# Designing a minibinder for ribosomal protein bS6

The target is small ribosomal subunit protein bS6 from Planctomycetota, possibly a single domain of it.

Target sequence: MAATVYEGMFILDSNHYARNPSGVSGKIEKMIQDRGGEILASRLWVEQKLAYPIEDHKKGTYWLTYFRMTGEQLKPLNRDCQLNEDVLRQLILKVDQRLVDTLVSHALGESTSTEEPAAEEGAEAAPAAVATEG

Starting binder: GRRVRVRARSADGKRSVDARLFILDSGRLRVESVTYGGRTYTPSDDLRVYEVNQPDASAVHIFLNGKPLAQIIIDKQAPDSDEPFAFVLWLRN

The two are predicted to dock like this:
Amino acid sequence: MAATVYEGMFILDSNHYARNPSGVSGKIEKMIQDRGGEILASRLWVEQKLAYPIEDHKKGTYWLTYFRMTGEQLKPLNRDCQLNEDVLRQLILKVDQRLVDTLVSHALGESTSTEEPAAEEGAEAAPAAVATEG
Amino acid sequence: GRRVRVRARSADGKRSVDARLFILDSGRLRVESVTYGGRTYTPSDDLRVYEVNQPDASAVHIFLNGKPLAQIIIDKQAPDSDEPFAFVLWLRN
């Protein structure tokens, strides 16, 4: 079984995160590691309004991870996330291996443009807007 | 398939992206154009697009002039999946 790099985007309940940031993020990392995942990067990305409400929440805290894991553990990991009350939504995407180094380095701040502000500085993020044109 | 327009602004409000996508019936994404910095780009040597298509989500990573610009994700597992749930992830560079 070959391990692959995944991008995990976790949309978190902002109230839960604000009350216990390290506890919430630590549990996310633990869920990945308990499934044999290796964390390559894990960080706060942004807090922003959601394009649509999720379970009556109008905003969320986006937690970004890159991790290496075998594909057969993704469904169990997704179930773990669905049972975690801190996580409103999770999206786990396979990363094109041509992009792994670039994306992981950006998340860690190791690229040639490493001087950007850290997400934990509380910068406001613009919500994504979706419009169907047809 | 159908066309979707995704608009986003960076956290500091200084950058914005306006992307026009086509979502094929298979769930694959095609970037038709991206407007950024007052200019509109189509896929080319300057605007490179890498697509991933999974049963639960599709995404595109968009690079402009060799640098990461944006990632757009379509959530296929949203409880009310009649509408795409999409968001733009600004890569930090």

All structures and outcomes described here are computed, not measured.

## 1. Q54D and L89R

Problem: How does the starting binder fare with Q54D in strand 5 and L89R in strand 8?

Solution: The pair is predicted to be harmful and is dropped. Binder Asp54 keeps glutamine's hydrogen bond to the backbone of target Lys94 but loses that to Ile92. Binder Arg89 gives up leucine's contact with target Met9, while gaining a salt bridge to Glu7, packing against Leu64 and a hydrogen bond to Tyr66. Neither edit can be blamed alone.

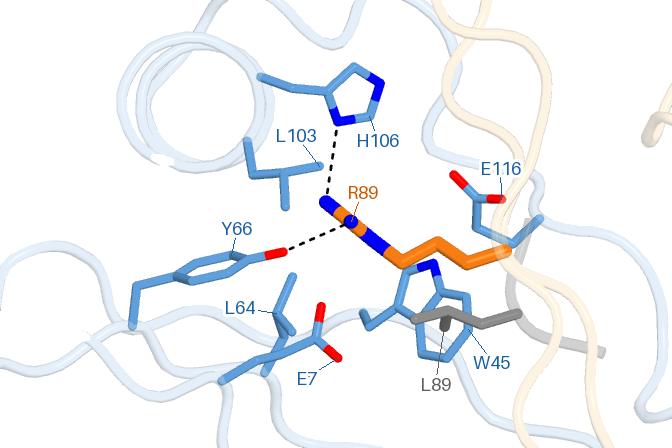
L89R near target Glu7, Trp45, Leu64 and Tyr66, with the old side chain gray, the new one orange and target residues blue. Only one of the repeated predictions is pictured each time, with dashes for its possible hydrogen bonds; a bond that most other predictions lack is treated as absent in the text.

## 2. V52G

Problem: What follows when V52G removes a side chain from strand 5?

Solution: This edit is predicted to be harmful, so valine stays. Either residue only grazes target Leu93 and Lys94, but nearby binder Gln54 loses its hydrogen bonds to the target backbone. Valine favors strands, and flexible glycine may loosen this one.

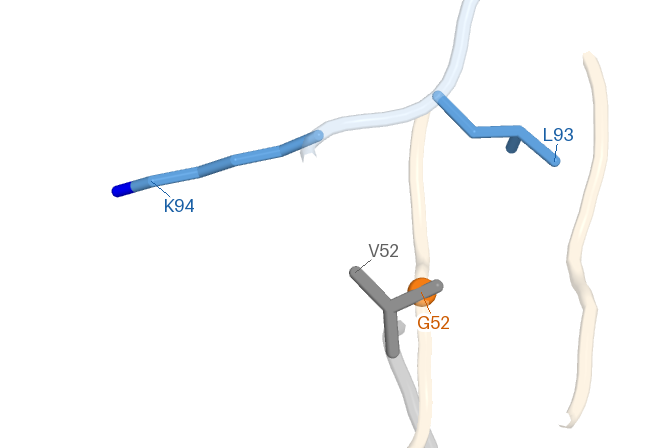
V52G beside target Leu93 and Lys94.

## 3. D75E

Problem: D75E lengthens an acidic side chain in strand 7. Does that matter?

Solution: It is predicted to be harmless but no improvement, and the current lead stands. Both acids form a salt bridge with target Arg89, suggesting that either length serves. Glutamate also touches target Leu91, while binder Phe87 loses contact with target Tyr62.

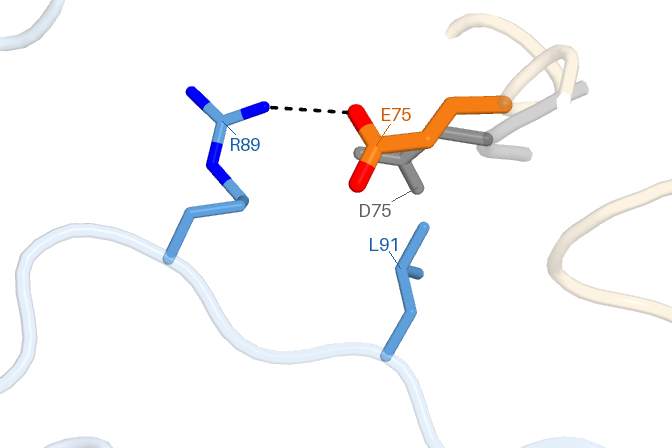
D75E with target Arg89 and Leu91.

## 4. H61Y

Problem: What does exchanging rings with H61Y do in strand 6?

Solution: The exchange is predicted to be helpful, making this candidate the current lead. Tyrosine rests against target Leu99 and Leu103, as histidine does. Its larger ring may fit this hydrophobic helix face better. Elsewhere, binder Ile73 now reaches target Met9, and binder Phe87 reaches target Ile11.

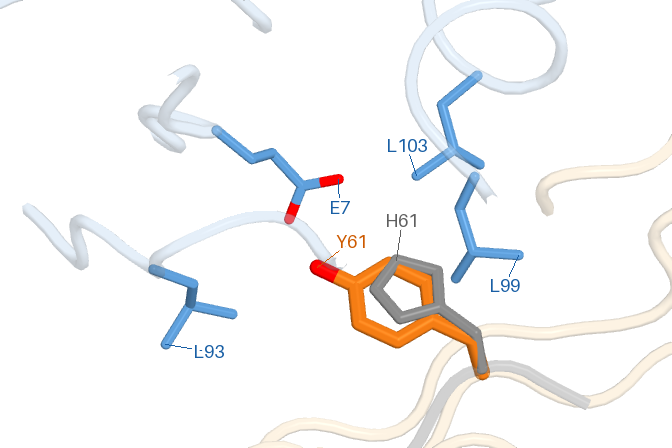
H61Y among target Glu7, Leu93, Leu99 and Leu103.

## 5. Q54I and F87E

Problem: How does a candidate with Q54I in strand 5 and F87E in strand 8 compare?

Solution: Together the edits are predicted to be very harmful, and neither is kept. Binder Ile54 still touches target Leu93 but cannot make glutamine's hydrogen bonds. Binder Glu87 trades phenylalanine's packing against target Met9, Ile11 and Leu91 for hydrogen bonds to Gln48 and Tyr62, and the binder shifts. A charge beside that hydrophobic patch may be costly, though its effect is not isolated.

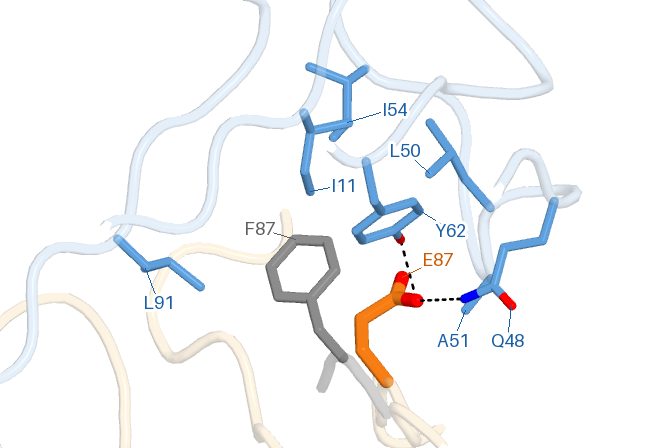
F87E near target Ile11, Gln48, Tyr62 and Leu91.

## 6. Q54S and F85Q

Problem: What comes of pairing Q54S in strand 5 with the loop edit F85Q?

Solution: The current lead stays, as the pair is predicted to be harmful. The binder's short Ser54 only brushes target Ile92 and Leu93. Binder Gln85 retains phenylalanine's contact with target Tyr52, hydrogen-bonds to its backbone and touches Leu50 and Ala51. However, the binder repositions and loses packing against target Met9 and Ile11. Either edit could be responsible.

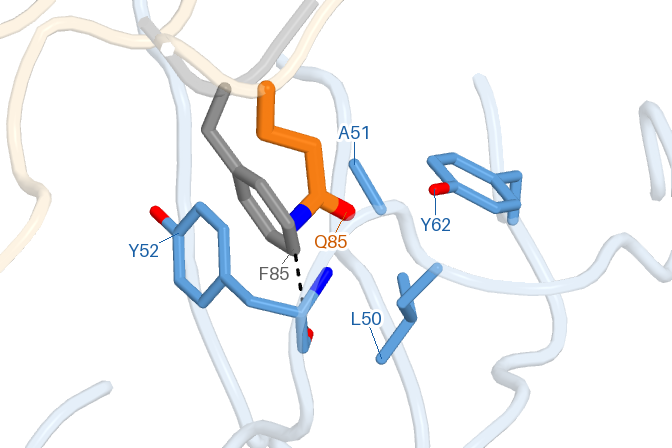
F85Q near target Leu50, Ala51 and Tyr52, with the old binder overlaid on the new pose.

## 7. F87L

Problem: F87L replaces a ring in strand 8 with an aliphatic side chain. What is the effect?

Solution: The edit is predicted to be harmless, with no gain to carry forward. Leucine keeps contact with target Met9 and Tyr62 but not Ile11 or Leu91, so the ring appears dispensable.

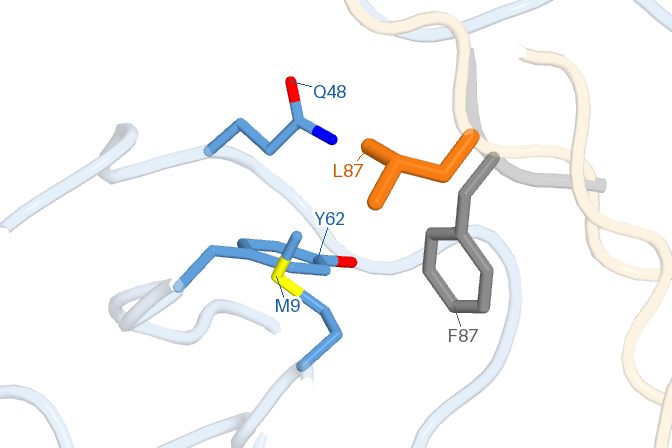
F87L near target Met9, Gln48 and Tyr62, with the old binder overlaid on the new pose.

## 8. F87I and L89R

Problem: What happens when strand 8 takes both F87I and L89R?

Solution: This combination is predicted to be helpful, and both edits enter the current lead. Binder Ile87 leaves phenylalanine's partners for target Trp45. Where leucine touches target Met9, binder Arg89 instead lies along target Trp45 and Leu64, forms a salt bridge with Glu7 and hydrogen-bonds to Tyr66. Arginine's long stem and charged tip plausibly suit this mixed surface. Binder Tyr61 also gains a hydrogen bond to target Glu7. This candidate alone cannot divide the credit.

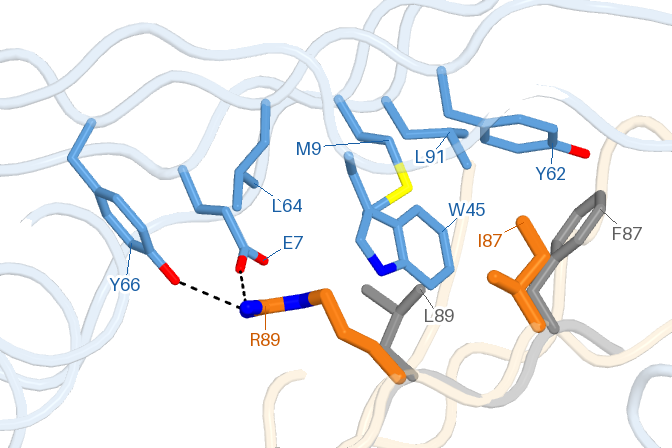
F87I and L89R near target Glu7, Trp45, Leu64 and Tyr66, with the old binder overlaid on the new pose.

## 9. D18E

Problem: How does the binder respond to D18E in strand 2?

Solution: The longer acid is predicted to be harmless, changing little, and is not adopted. Neither residue makes lasting contact with the target, which probably explains the indifference.

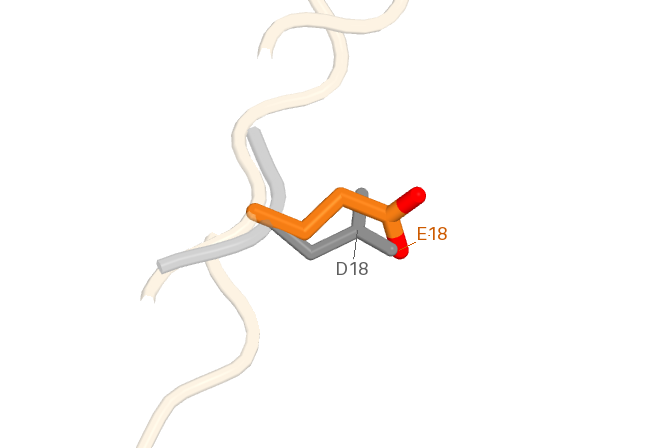
D18E, with no target residue close enough to draw.

## 10. I87F

Problem: I87F restores phenylalanine to strand 8 while binder Arg89 remains. What results?

Solution: The reversal is predicted to be harmful, so isoleucine stays. Phenylalanine keeps contact with target Trp45 and adds Met9, Tyr62 and Leu91, yet binder Leu91 loses its backbone hydrogen bond to target His106. This isolates a preference for isoleucine alongside binder Arg89, perhaps because the ring fits awkwardly with that neighbor. More contacts need not mean a better design.

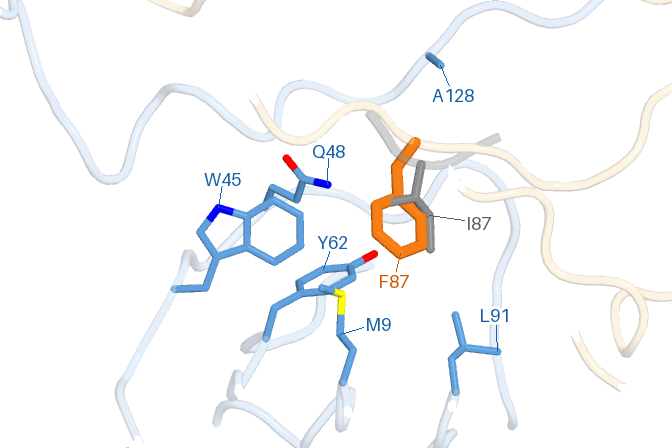
I87F among target Met9, Trp45, Tyr62 and Leu91.

## 11. V52W and F85I

Problem: What do V52W in strand 5 and the loop edit F85I do together?

Solution: They are predicted to be severely harmful and are discarded. Despite its bulk, binder Trp52 only skims the target, as valine does. Binder Ile85 loses phenylalanine's packing against target Ala51 and Tyr52. The binder shifts, and its Gln54 and Ile73 lose contacts along the target strand around Leu93. Crowding, a lost loop anchor or both could be the cause.

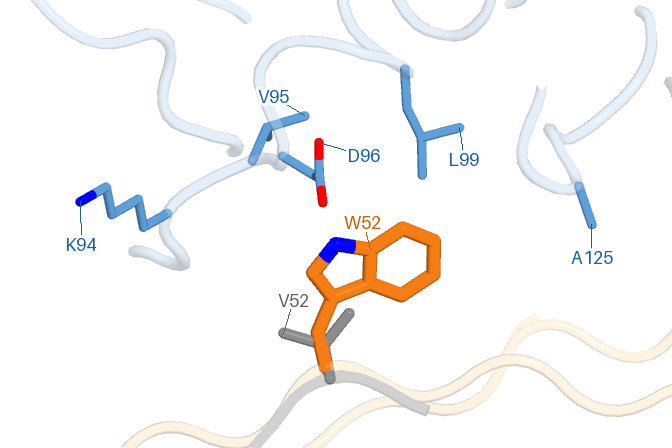
V52W near target Lys94, Val95, Asp96 and Leu99, with the old binder overlaid on the new pose.

## 12. Y50L and L91H

Problem: How does a candidate combining Y50L in strand 5 with L91H, just beyond strand 8, fare?

Solution: These edits are predicted to be very harmful and are left behind. In the current lead, binder Tyr50 lies against target Arg98 and Leu99, and the backbone of binder Leu91 hydrogen-bonds to target His106. The candidate cannot be placed reliably on the target, so no new contacts explain the result.

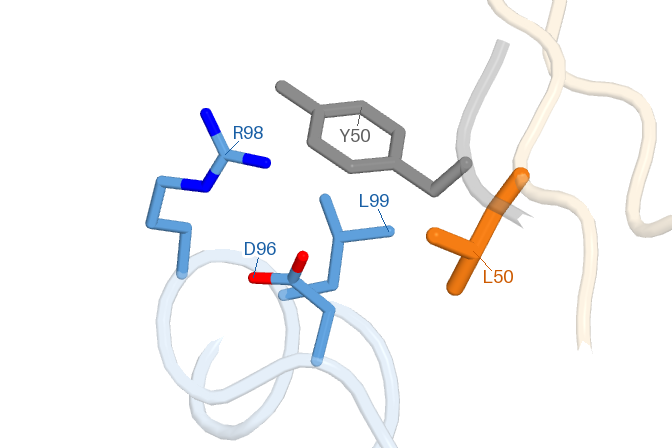
Y50L with target Asp96, Arg98 and Leu99.

## 13. Y50E

Problem: Y50E puts an acid in strand 5. What is the outcome?

Solution: Tyrosine stays, because the edit is predicted to be strongly harmful. Glutamate still touches target Leu99 and forms a salt bridge with Arg98, but sits near the negative Asp96. Repulsion and loss of the ring may outweigh the new bridge. Binder Gln54 also loses its hydrogen bonds, and binder Phe63 leaves target Thr102.

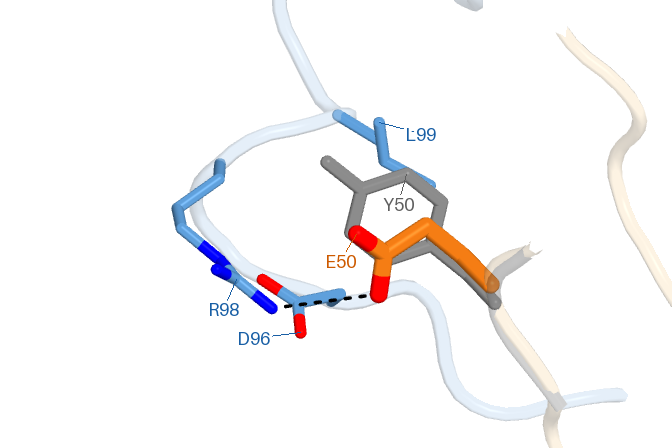
Y50E beside target Asp96, Arg98 and Leu99.

## 14. G37A

Problem: What does adding a methyl group to a binder loop with G37A do?

Solution: It is predicted to be harmless, without benefit, and the current lead stands. Neither glycine nor alanine steadily engages the target.

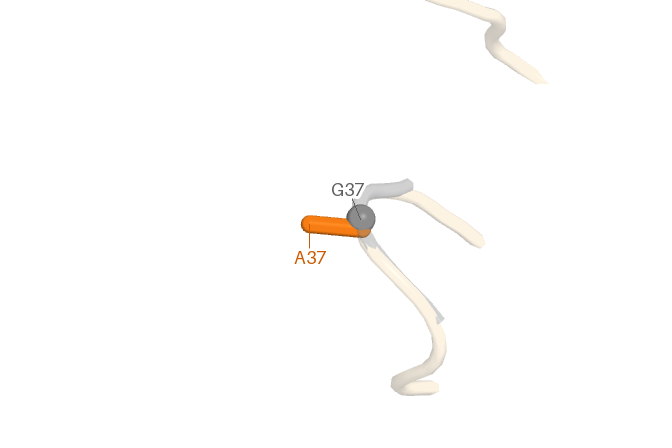
G37A, with no target residue near enough to show.

## 15. D56N

Problem: D56N removes a charge from a binder loop. How does the candidate compare?

Solution: The edit is predicted to be harmless but offers no advantage, so aspartate stays. Both residues only brush the target around Leu91. Binder Gln54 loses its hydrogen bonds while contacts form elsewhere, suggesting those bonds are replaceable.

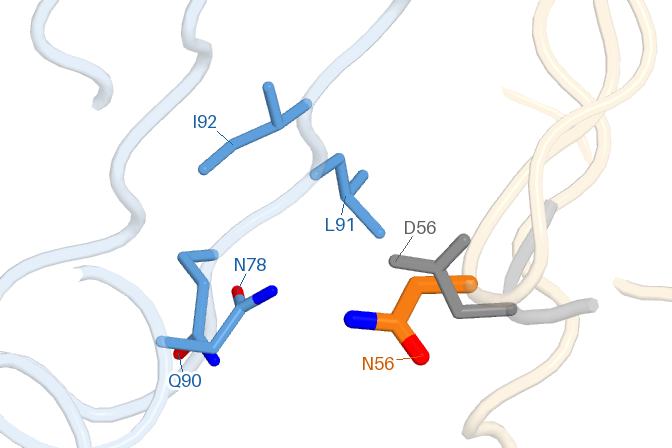
D56N near target Asn78, Gln90, Leu91 and Ile92.

## 16. Q54M

Problem: What happens when Q54M places methionine in strand 5?

Solution: Methionine is predicted to be helpful and joins the current lead. It gives up glutamine's hydrogen bonds to the target backbone but packs against target Lys94 as well as Leu93. Binder Val52 also settles against target Leu93. A long, flexible, nonpolar side chain seems to suit this strand better than a polar amide.

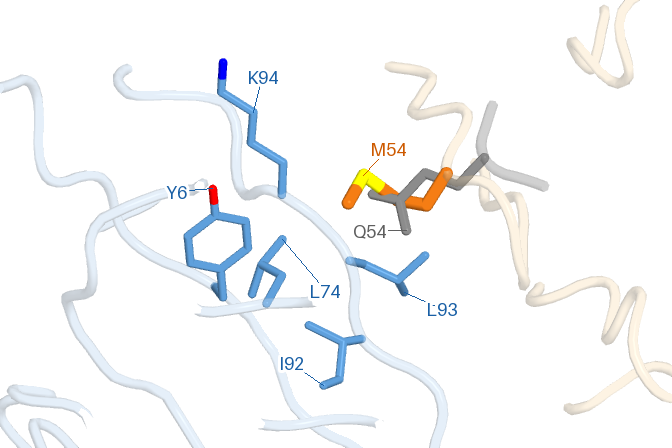
Q54M among target Tyr6, Leu74, Ile92, Leu93 and Lys94.

## 17. Q71K

Problem: Q71K adds a positive charge to strand 7. What follows?

Solution: The edit is predicted to be highly harmful and is rejected. Lysine replaces glutamine's hydrogen bond to target Glu7 with a salt bridge, while binder Val6 and Glu83 lose contact with target Val130. The local contacts do not explain so large a drop, although a further cation may be unwelcome where binder Arg89 already pairs with target Glu7.

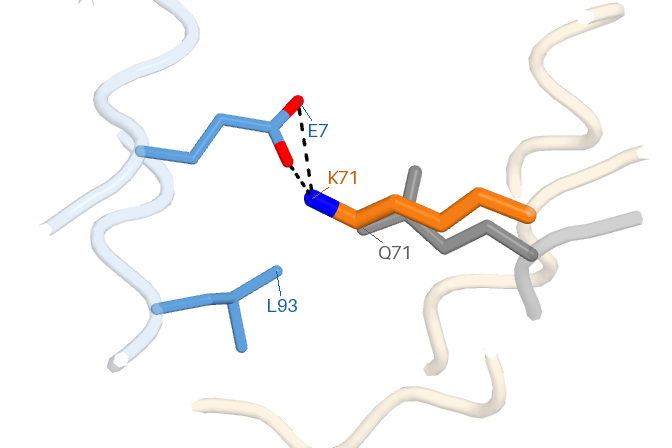
Q71K with target Glu7 and Leu93.

## What this target wants from a binder

The best design carries Q54M, H61Y, F87I and L89R. It is predicted to be far better than the start, with a confidently modelled interface.

Final binder: GRRVRVRARSADGKRSVDARLFILDSGRLRVESVTYGGRTYTPSDDLRVYEVNMPDASAVYIFLNGKPLAQIIIDKQAPDSDEPFAIVRWLRN

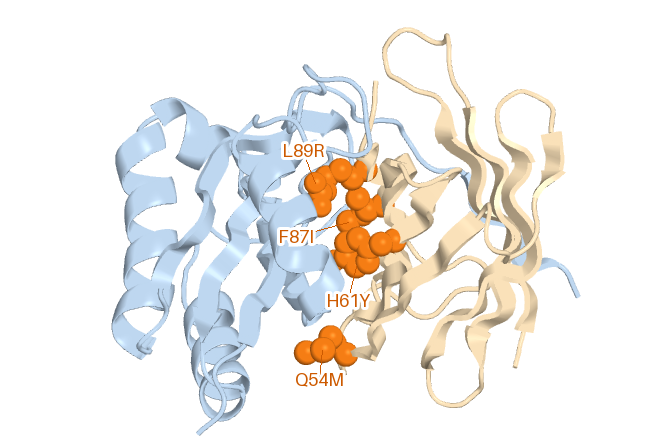
The final complex, with the target pale blue, the binder pale orange and side chains that differ from the start as orange spheres.

The predictions favor nonpolar packing on the target's strands and adjoining helix: methionine at binder position 54 against target Leu93 and Lys94, and tyrosines at binder positions 50 and 61 around target Leu99. In strand 8, they favor binder Ile87 together with Arg89 over target Trp45, although arginine's own contribution is never isolated.

Polar partners complete the modelled interface. Binder Tyr61, Gln71 and Arg89 surround target Glu7, and either acid at binder position 75 meets target Arg89. Backbone pairing of binder strand 1 with target Ala129, Ala131 and Glu133 is present in both starting and final designs, but untested by edits.

The predictions disfavor glycine at binder position 52, glutamate at 50, lysine at 71, and phenylalanine at 87 once arginine occupies 89. Binder Glu87, Trp52, Ile85, Leu50 and His91 are suspect only through paired edits. A new salt bridge alone is no assurance of better predicted binding, so the charges and packing around it deserve equal attention.